Target: SHOCT domain-containing protein from the TACK group: MPYKIYFYLSQDELSNKLLKILDELIKDVRNKSKISSRDIWPASAVTNVKIFLSSVLGGREELECEIWTTLREHEEGMKRRFGLTSLPAVRIGEKIFTGLSTLEIASDLHSLLTSTANITGEQILYHLAATAQRIVEKDLKKEVEVKEISESNILKASINERVAKLDKLLKEGKIDEETYKKMKRLYEELLGKSP

Starting nanobody (VHH), numbered sequentially along the chain: QVQLVESGGGLVQAGGSLRLSCAASGRTSSLELMGWFRQAPGKERESVAAINLGDGDTHYADSVKGRFTISRDNSKNTVYLQMNSLKPEDTAVYYCAASNTAILVPYGWYDYWGQGTQVTVSS

A model of the two together, with the target as the first chain:
């Protein structure tokens, strides 16, 4: 059962940069992968390329990359068809990423496929999800600056819950006393309680 | 730094055949994709066929499948479009195009274009 990543491109400058990254990826892996492509040709405006990367991944789990390209005048049709808000876009599972994050995701995929031996499709998807999550967290950080006061109180409550969880884990024997003391000291430092 | 020259266009009766040629010259070693496009008066330019120069994989528009065949010579510098069972609706200017990308793309993404050759199919 293949893991899937979808790339959606138009003719804007960012899409051109994304295409260049994907093109280098394909050229670097085509000796080790099966590549098939199909055209969706109402007025020759949309193409679809599928890349099967099982041989790069050691033949056990498959990663499938789909690349959809469209002409600028047909962008709205592609966005409606695939539930996209803007182009270029990357879909991983149910999550959609746009803007500069598409370049970061494609670059990370390229690096993983060319520099990491015996990586699984599952590991690739987890790594790409971590990249995408880091991007989302940076965007939320800009919004959080306005809410800084109220979220400081939420952080303190969250740390107190973590300390209570440590106490429970020690009582249940799930962590040793050395680990408990180390983590509890860290949480107390975060709360401003120095020994 | 890549030039494309088409030949083989002309007038033909419906049901007939033509073979178009596209010769690429210049810095051709980086070419990965070549294809044929056509444009009838008042219509958008549309893809007809494409061939990946690395692996020879071919692609066709639905309107020409089974009638047209794209091929290449061993040097990968010339591609051909064999057009059989021609219909009046095949009448158009046919353009050769080439790209340094290996990914199949719509016509607006091709790097190099020929000047076009007229194909006219009479009834």
């Amino acid at each position: 059962m293949p893991y899937k990543i979808y790339f959606y491109l138009s003719q804007d400058e960012l899409s051109n940069k994304l295409l260049k990254i994907l093109d280098e990826l394909i050229k670097d892996v085509r000796n080790k992968s099966k590549i098939s492509s199909r055209d969706i040709w109402p007025a020759s405006a949309v193409t679809n390329v599928k890349i099967f990367l099982s041989s790069v991944l050691g033949g056990r789990e498959e990663l499938e990359c789909e690349i959809w390209t469209t002409l600028r005048e047909h962008e709205e049709g592609m966005k409606r068809r695939f539930g996209l808000t803007s182009l270029p876009a990357v879909r991983i599972g149910e999550k959609i990423f746009t803007g500069l994050s598409t370049l970061e995701i494609a670059s990370d995929l390229h690096s993983l496929l060319t520099s990491t031996a015996n990586i699984t499709g599952e590991q690739i998807l987890y790594h790409l999800a971590a990249t995408a999550q880091r991007i989302v967290e940076k965007d939320l950080k800009k919004e959080v600056e306005v809410k800084e006061i109220s979220e400081s109180n939420i952080l303190k409550a969250s740390i107190n819950e973590r300390v209570a969880k440590l106490d429970k884990l020690l009582k249940e024997g799930k962590i040793d006393e050395e680990t408990y003391k180390k983590m509890k000291r860290l949480y107390e430092e975060l709360l401003g309680k120095s020994p | 730094q890549v030039q494309l020259v088409e030949s083989g266009g002309g007038l033909v009766q419906a049901g007939g055949s033509l073979r178009l040629s596209c010769a690429a010259s210049g810095r051709t070693s980086s070419l990965e994709l070549m294809g044929w496009f056509r444009q009838a008066p008042g219509k958008e330019r549309e893809s007809v066929a494409a061939i990946n120069l690395g692996d020879g994989d071919t692609h066709y528009a639905d309107s020409v499948k089974g009638r047209f065949t794209i091929s290449r010579d061993n040097s990968k510098n010339t591609v051909y479009l064999q057009m059989n069972s021609l219909k009046p609706e095949d009448t158009a200017v046919y353009y050769c195009a080439a790209s340094n990308t290996a990914i199949l793309v719509p016509y607006g993404w091709y790097d190099y274009w020929g000047q076009g050759t007229q194909v006219t199919v009479s009834s």

All structures and binding outcomes below are computed predictions, and none has been measured.

## Design 1: position 106

Changing proline 106 to leucine in CDR3 gives a poorer predicted binder than the starting design. Pro106 lies against the target's Ala45, Thr47, Thr69, Thr70 and Leu71. Leu106 keeps only Leu71 of these and shifts toward Ala43 and Ser44. Proline's compact ring also restrains the backbone, so both fit and loop shape may suffer. The starting design remains the running best.

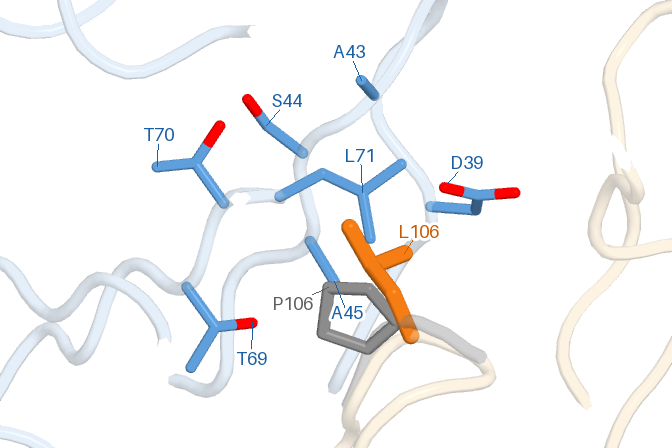
Proline 106 to leucine near Ala45, Thr69 and Leu71, with the old side chain gray, the new one orange and target residues blue. Here and below, any dashes link polar atoms that lie close in one sampled model; the text counts only contacts that most of the models share.

## Design 2: position 32

Replacing glutamate 32 with tyrosine in CDR1 is predicted to be deleterious, and Glu32 stays. The glutamate touches the target's Lys27 and forms a salt bridge with its Arg30. Tyrosine retains only the Lys27 contact. This comparison cannot tell whether the cost comes from the missing charge or the bulky ring.

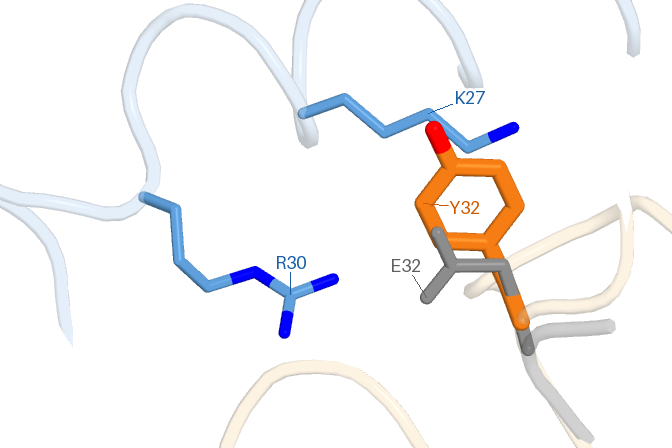
Glutamate 32 to tyrosine, beside the target's Lys27 and Arg30.

## Design 3: position 101

With threonine 101 changed to valine in CDR3, the design ranks about level with the running best and is not kept. Both side chains rest against Asp23 on the target's helix. Valine has nearly the same shape, with a methyl in place of the hydroxyl, which suggests that the hydroxyl adds little here.

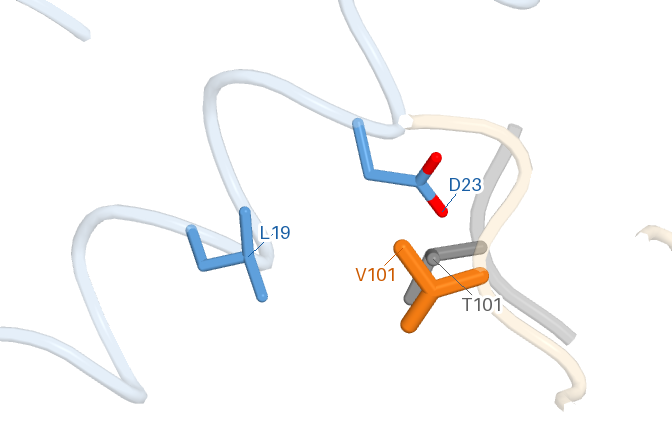
Threonine 101 to valine, with the target's Leu19 and Asp23.

## Design 4: position 100

Asparagine 100 to serine, also in CDR3, is predicted to be neutral, so Asn100 remains. Either residue only grazes the target's Asp23 and Lys27, leaving little for a smaller polar side chain to change. The binder's Ile103 loses contact with Asp23, at no evident cost.

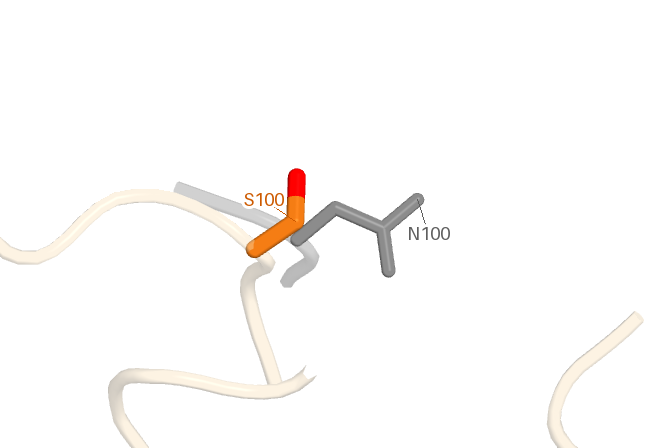
Asparagine 100 to serine, with no target residue near enough to be drawn.

## Design 5: position 52

Changing asparagine 52 to arginine in CDR2 yields a better predicted binder. Asn52 has no consistent contact with the target, whereas Arg52 lies along Ile35 and hydrogen bonds to Ser37, both in strand structure. Reach probably explains the gain, since arginine offers a long aliphatic stem for the isoleucine and a polar tip for the serine. The binder's Ile103 again loses its Asp23 contact. Arg52 enters the running best.

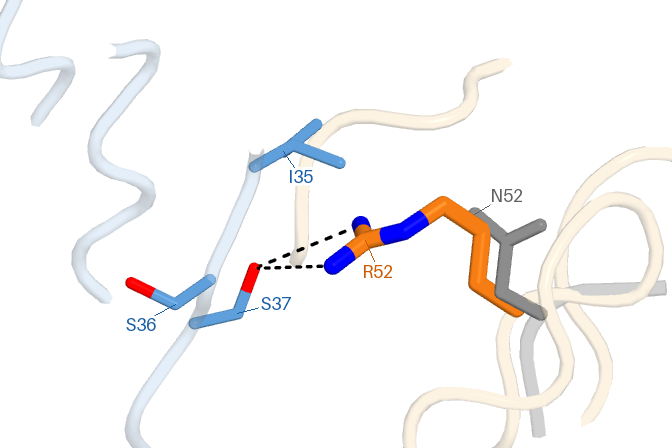
Asparagine 52 to arginine, alongside the target's Ile35, Ser36 and Ser37.

## Design 6: position 32

The replacement of glutamate 32 with lysine leaves the ranking essentially unchanged and is not adopted. The salt bridge to the target's Arg30 disappears, and Lys32 only brushes Asp23. Elsewhere, the binder's His59 gains a hydrogen bond to the target's Asp39, which may compensate. Since reversing the charge is tolerated, the salt bridge looks dispensable, and tyrosine's earlier penalty may owe more to its shape.

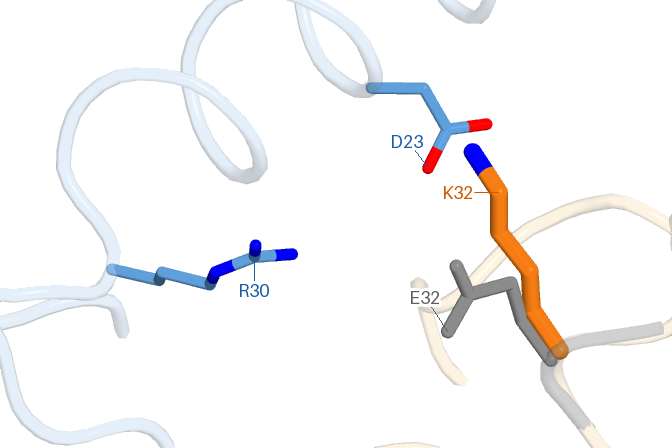
Glutamate 32 to lysine, shown with the target's Asp23 and Arg30.

## Design 7: positions 55 and 109

This design combines aspartate 55 to phenylalanine in CDR2 with tryptophan 109 to tyrosine in CDR3, and it ranks better. Asp55 scarcely reaches the target's Ile35, while Phe55 settles against Ile26, Arg30 and Ile35. An aromatic ring suits two isoleucines better than a carboxylate does.

Trp109 contacts the target's Leu9, Ser10, Gln11, Leu19 and Thr69 and hydrogen bonds to the backbone of Thr70. Tyr109 gives up Leu9 but adds packing with Thr70 and Leu71, and hydrogen bonds to the backbones of both Ser10 and Thr70. The binder's Ile103 also regains Asp23. Either replacement could account for the gain, and both are carried forward.

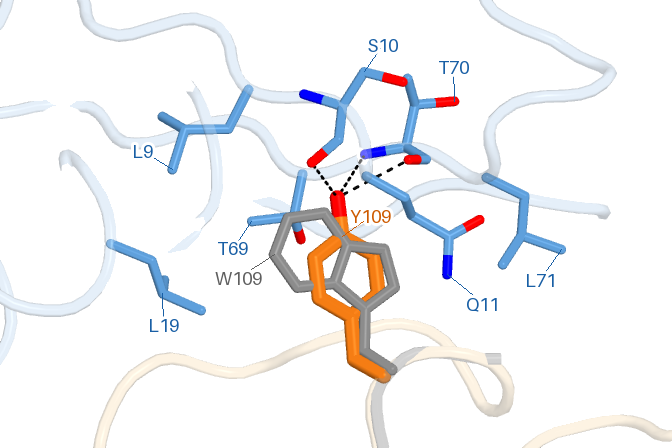
Tryptophan 109 to tyrosine, among the target's Leu9, Ser10, Gln11, Leu19, Thr70 and Leu71.

## Design 8: position 106

Proline 106 to glycine produces a far poorer predicted binder and is discarded. In the running best, Pro106 meets the target's Ala43, Ser44, Thr69, Thr70 and Leu71. Glycine makes only faint contact with Ala43 and Thr69, and the binder's Tyr109 loses its packing with Thr70. Removing the ring probably both empties a snug site and loosens CDR3.

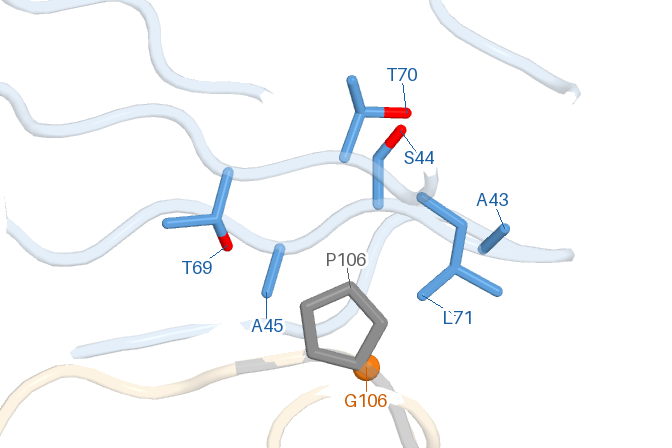
Proline 106 to glycine, near the target's Ala43, Ser44, Thr69, Thr70 and Leu71.

## Design 9: position 54

Exchanging glycine 54 for tryptophan in CDR2 is predicted to be neutral, and the glycine stays. The indole lies against the target's Arg30, which Gly54 hardly reaches, and the binder's His59 gains a hydrogen bond to the Asp39 backbone. However, the binder's Asn100 loses a backbone hydrogen bond to Lys27, and Ile103 loses Asp23. The gains and losses may simply cancel.

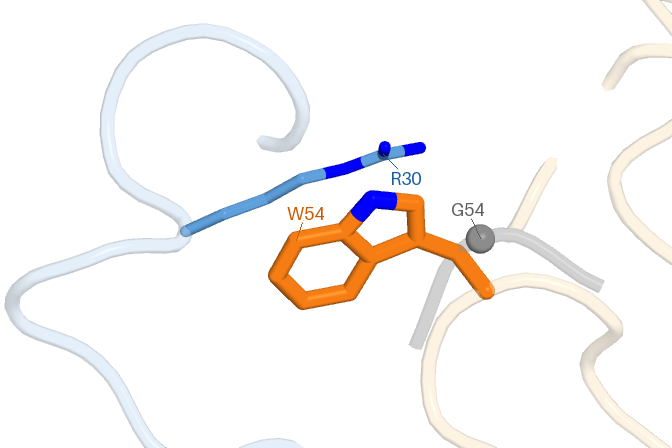
Glycine 54 to tryptophan, next to the target's Arg30.

## Design 10: position 109

With tyrosine 109 replaced by glutamine, the design ranks far worse, so Tyr109 is retained. Glutamine touches only the target's Gln11, giving up the hydrogen bonds to Ser10 and Thr70 and the packing with Leu19 and Thr69 through Leu71. The binder's Tyr107 also loses Leu71, and Gly108 loses its backbone hydrogen bond to Gln11. The ring thus seems to hold this whole stretch of CDR3 against the target.

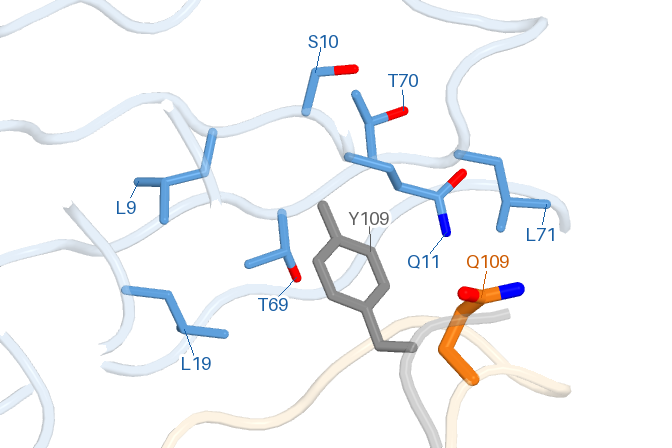
Tyrosine 109 to glutamine, with the target's Ser10, Gln11, Leu19, Thr70 and Leu71.

## Design 11: position 104

Leucine 104 to tyrosine in CDR3 is predicted to be beneficial. Leu104 contacts the target's Ser37, Arg38 and Ala45 and makes backbone hydrogen bonds to Thr47 and Thr69. Tyrosine preserves all of this, extends to Asp39 and hydrogen bonds to it. A ring tipped with a hydroxyl plausibly suits a patch that ends in a carboxylate.

Elsewhere, the binder's Ser47 loses its own hydrogen bond to Asp39, Ala102 gains contact with Lys27, and Pro106 trades Thr70 for Ala45. Tyr104 joins the running best.

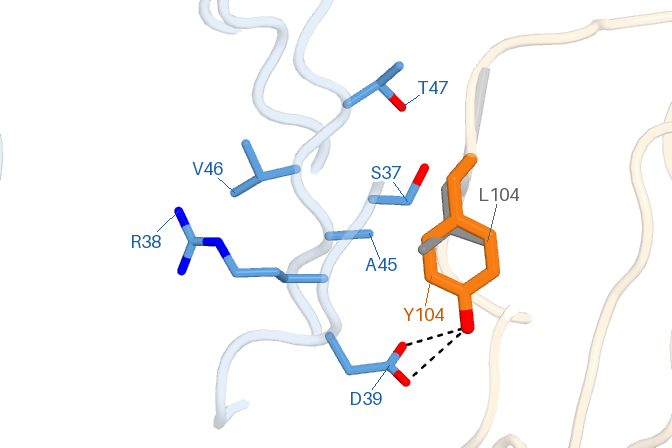
Leucine 104 to tyrosine, beside the target's Ser37, Arg38, Asp39 and Ala45.

## Design 12: position 109

Changing tyrosine 109 to phenylalanine gives a poorer predicted binder and is not kept. The ring still contacts the target's Ser10, Gln11, Leu19 and Thr69 through Leu71, but the hydrogen bonds to the Ser10 and Thr70 backbones are gone. Because only the hydroxyl is removed, those bonds are the likely source of tyrosine's advantage. The penalty is smaller than with glutamine, so the ring appears valuable in itself.

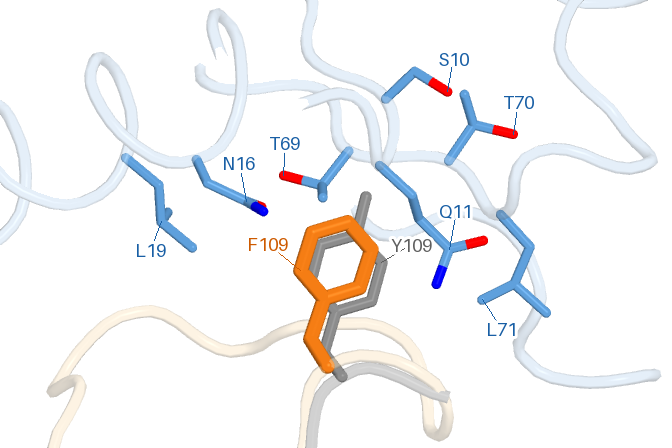
Tyrosine 109 to phenylalanine, near the target's Ser10, Gln11, Leu19 and Thr70.

## Design 13: positions 102 and 106

Alanine 102 to glutamate together with proline 106 to isoleucine, both in CDR3, ranks far worse, and neither is adopted. Glu102 keeps the backbone hydrogen bond to the target's Asp23 and exchanges contact with Lys27 for a salt bridge to Arg30. Ile106 touches much the same surface as proline, with Thr70 in place of Thr69.

The binder's Glu32 gains a salt bridge to Lys27, but His59 loses its hydrogen bond to Asp39, Ile103 loses Asp23 and Tyr109 loses Leu71. Losing proline's restraint would fit the earlier results, although the two replacements cannot be separated.

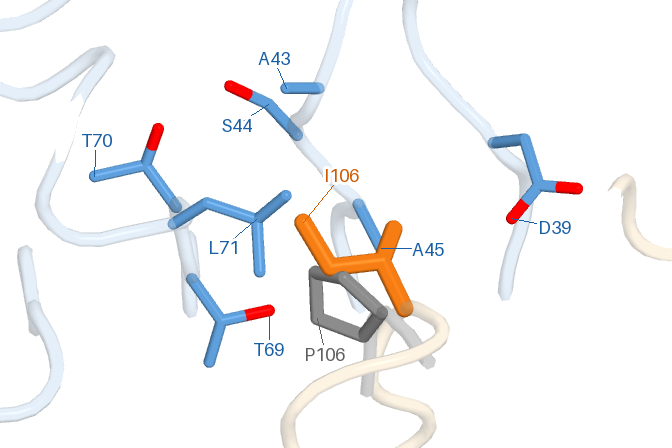
Proline 106 to isoleucine, among the target's Ala43, Ser44, Ala45, Thr69, Thr70 and Leu71.

## Design 14: position 106

Replacing proline 106 with threonine is predicted to be deleterious, and the running best stands. Threonine only skims the target's Ala43, Ala45, Thr69 and Leu71, where proline sits closely, and it loses Ser44. The binder's Ser47 recovers its hydrogen bond to Asp39, which is not enough. With smaller, larger and polar substitutes all ranking lower, proline's particular shape and rigidity look important.

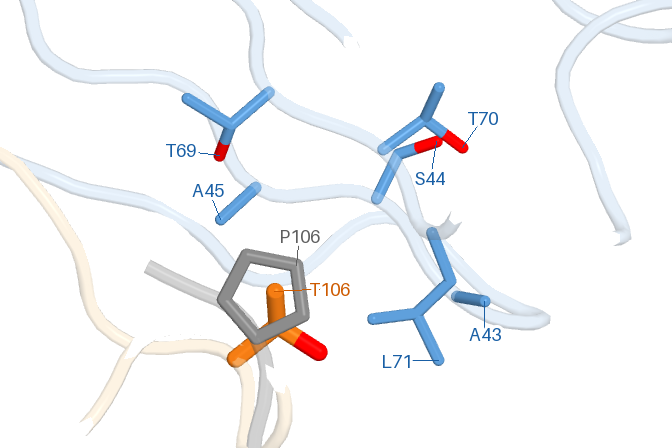
Proline 106 to threonine, with the target's Ala43, Ser44, Ala45, Thr69 and Leu71.

## Design 15: position 104

Tyrosine 104 to isoleucine ranks worse, so the tyrosine remains. The backbone hydrogen bonds to the target's Thr47 and Thr69 survive, but the side chain now meets only Ser37, losing Arg38, Ala45 and both the packing and hydrogen bond with Asp39. The binder's His59 shifts from Asp39 to Ser37, Val105 loses Thr69 and Pro106 gains Thr70. Like leucine, isoleucine seems too short and nonpolar to serve this patch fully.

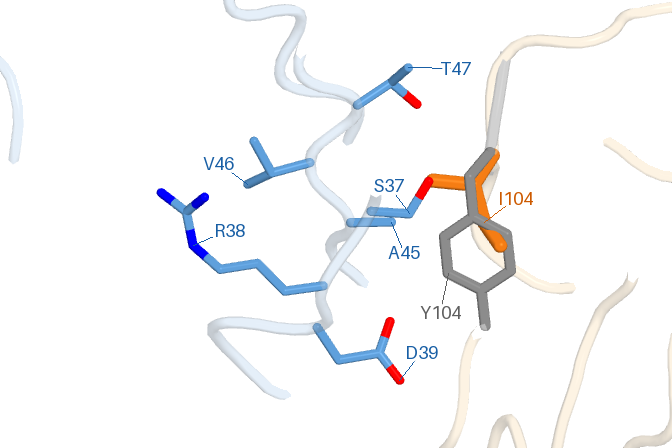
Tyrosine 104 to isoleucine, alongside the target's Ser37, Arg38, Asp39 and Ala45.

## Design 16: position 109

The design carrying tyrosine 109 to serine is a much poorer predicted binder and is set aside. Ser109 hydrogen bonds to the target's Gln11 but makes none of tyrosine's other contacts. The binder's Pro106 gains Thr70, while Ala102 loses Lys27, Val105 loses Thr69 and Gly108 loses its backbone bond to Gln11. A hydroxyl apparently needs the ring to carry it to the Ser10 and Thr70 backbones.

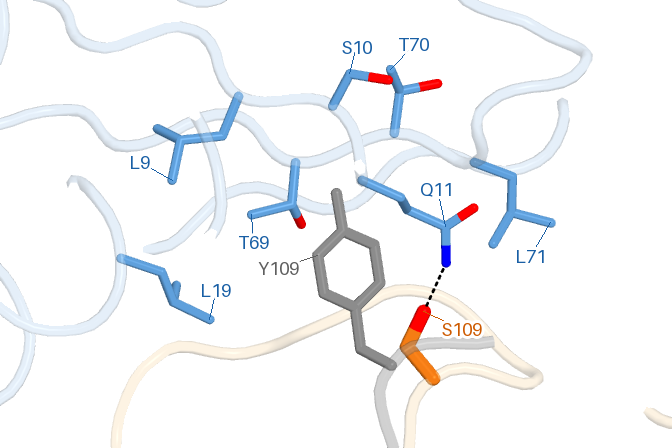
Tyrosine 109 to serine, near the target's Ser10, Gln11, Leu19 and Thr70.

## Design 17: positions 104 and 109

Pairing tyrosine 104 to isoleucine with tyrosine 109 to tryptophan is predicted to be strongly deleterious, and both tyrosines stay. Ile104 touches only the target's Ser37 and this time also loses the backbone hydrogen bonds to Thr47 and Thr69. Trp109 reaches Leu9 and still hydrogen bonds to Thr70, but lacks the bond to Ser10 and the packing with Thr70 and Leu71.

The binder's Ser47 gains a bond to Asp39, His59 gains Ser37, and Pro106 trades Ser44 for Thr70. The drop exceeds that of Ile104 alone, suggesting that tyrosine suits position 109 better than tryptophan, at least in this background.

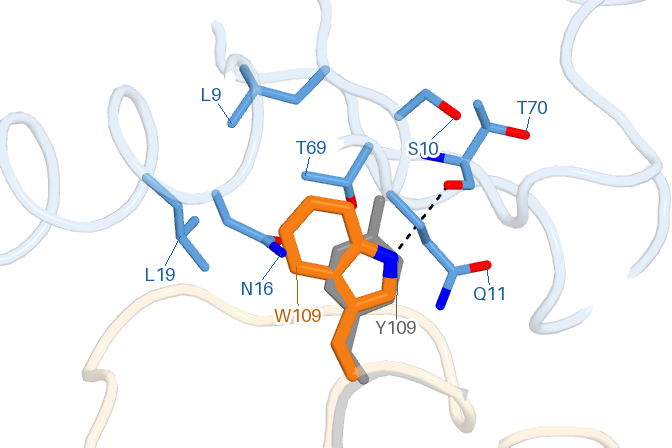
Tyrosine 109 to tryptophan, among the target's Leu9, Ser10, Gln11, Leu19 and Thr70.

## The final design

The overall best is design 11, which carries Arg52, Phe55, Tyr104 and Tyr109. It is a far better predicted binder than the start, and its interface is modelled with confidence.

Final sequence: QVQLVESGGGLVQAGGSLRLSCAASGRTSSLELMGWFRQAPGKERESVAAIRLGFGDTHYADSVKGRFTISRDNSKNTVYLQMNSLKPEDTAVYYCAASNTAIYVPYGYYDYWGQGTQVTVSS

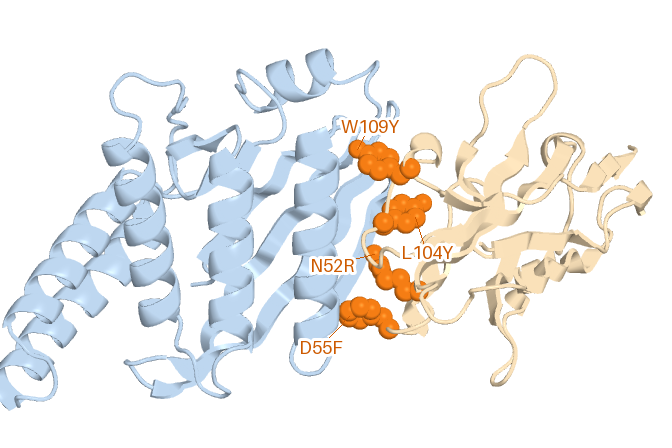
The final complex, with the target pale blue, the binder pale orange and the side chains that differ from the start as orange spheres.

## What the target wants

The predictions favor an interface centered on CDR3. Position 109 wants tyrosine, with a ring against the target's Gln11, Leu19 and Thr69 through Leu71 and a hydroxyl for the Ser10 and Thr70 backbones. Position 106 wants proline. Position 104 favors a long aromatic side chain that can hydrogen bond to Asp39 while its backbone binds Thr47 and Thr69. The binder's Ile103, never varied, occupies a hydrophobic patch formed by Leu19, Leu22, Ile26 and Ile67.

In CDR2, the predictions favor arginine at 52 to reach the target's Ile35 and Ser37. Phenylalanine at 55 fits against Ile26, Arg30 and Ile35, although it was never tested alone. Binder positions 54, 100 and 101 tolerate the replacements tried without benefit, as does position 32 with lysine.

The predictions argue against replacing Pro106, removing the ring or hydroxyl at 109, using a shorter aliphatic side chain at 104, or placing tyrosine at 32.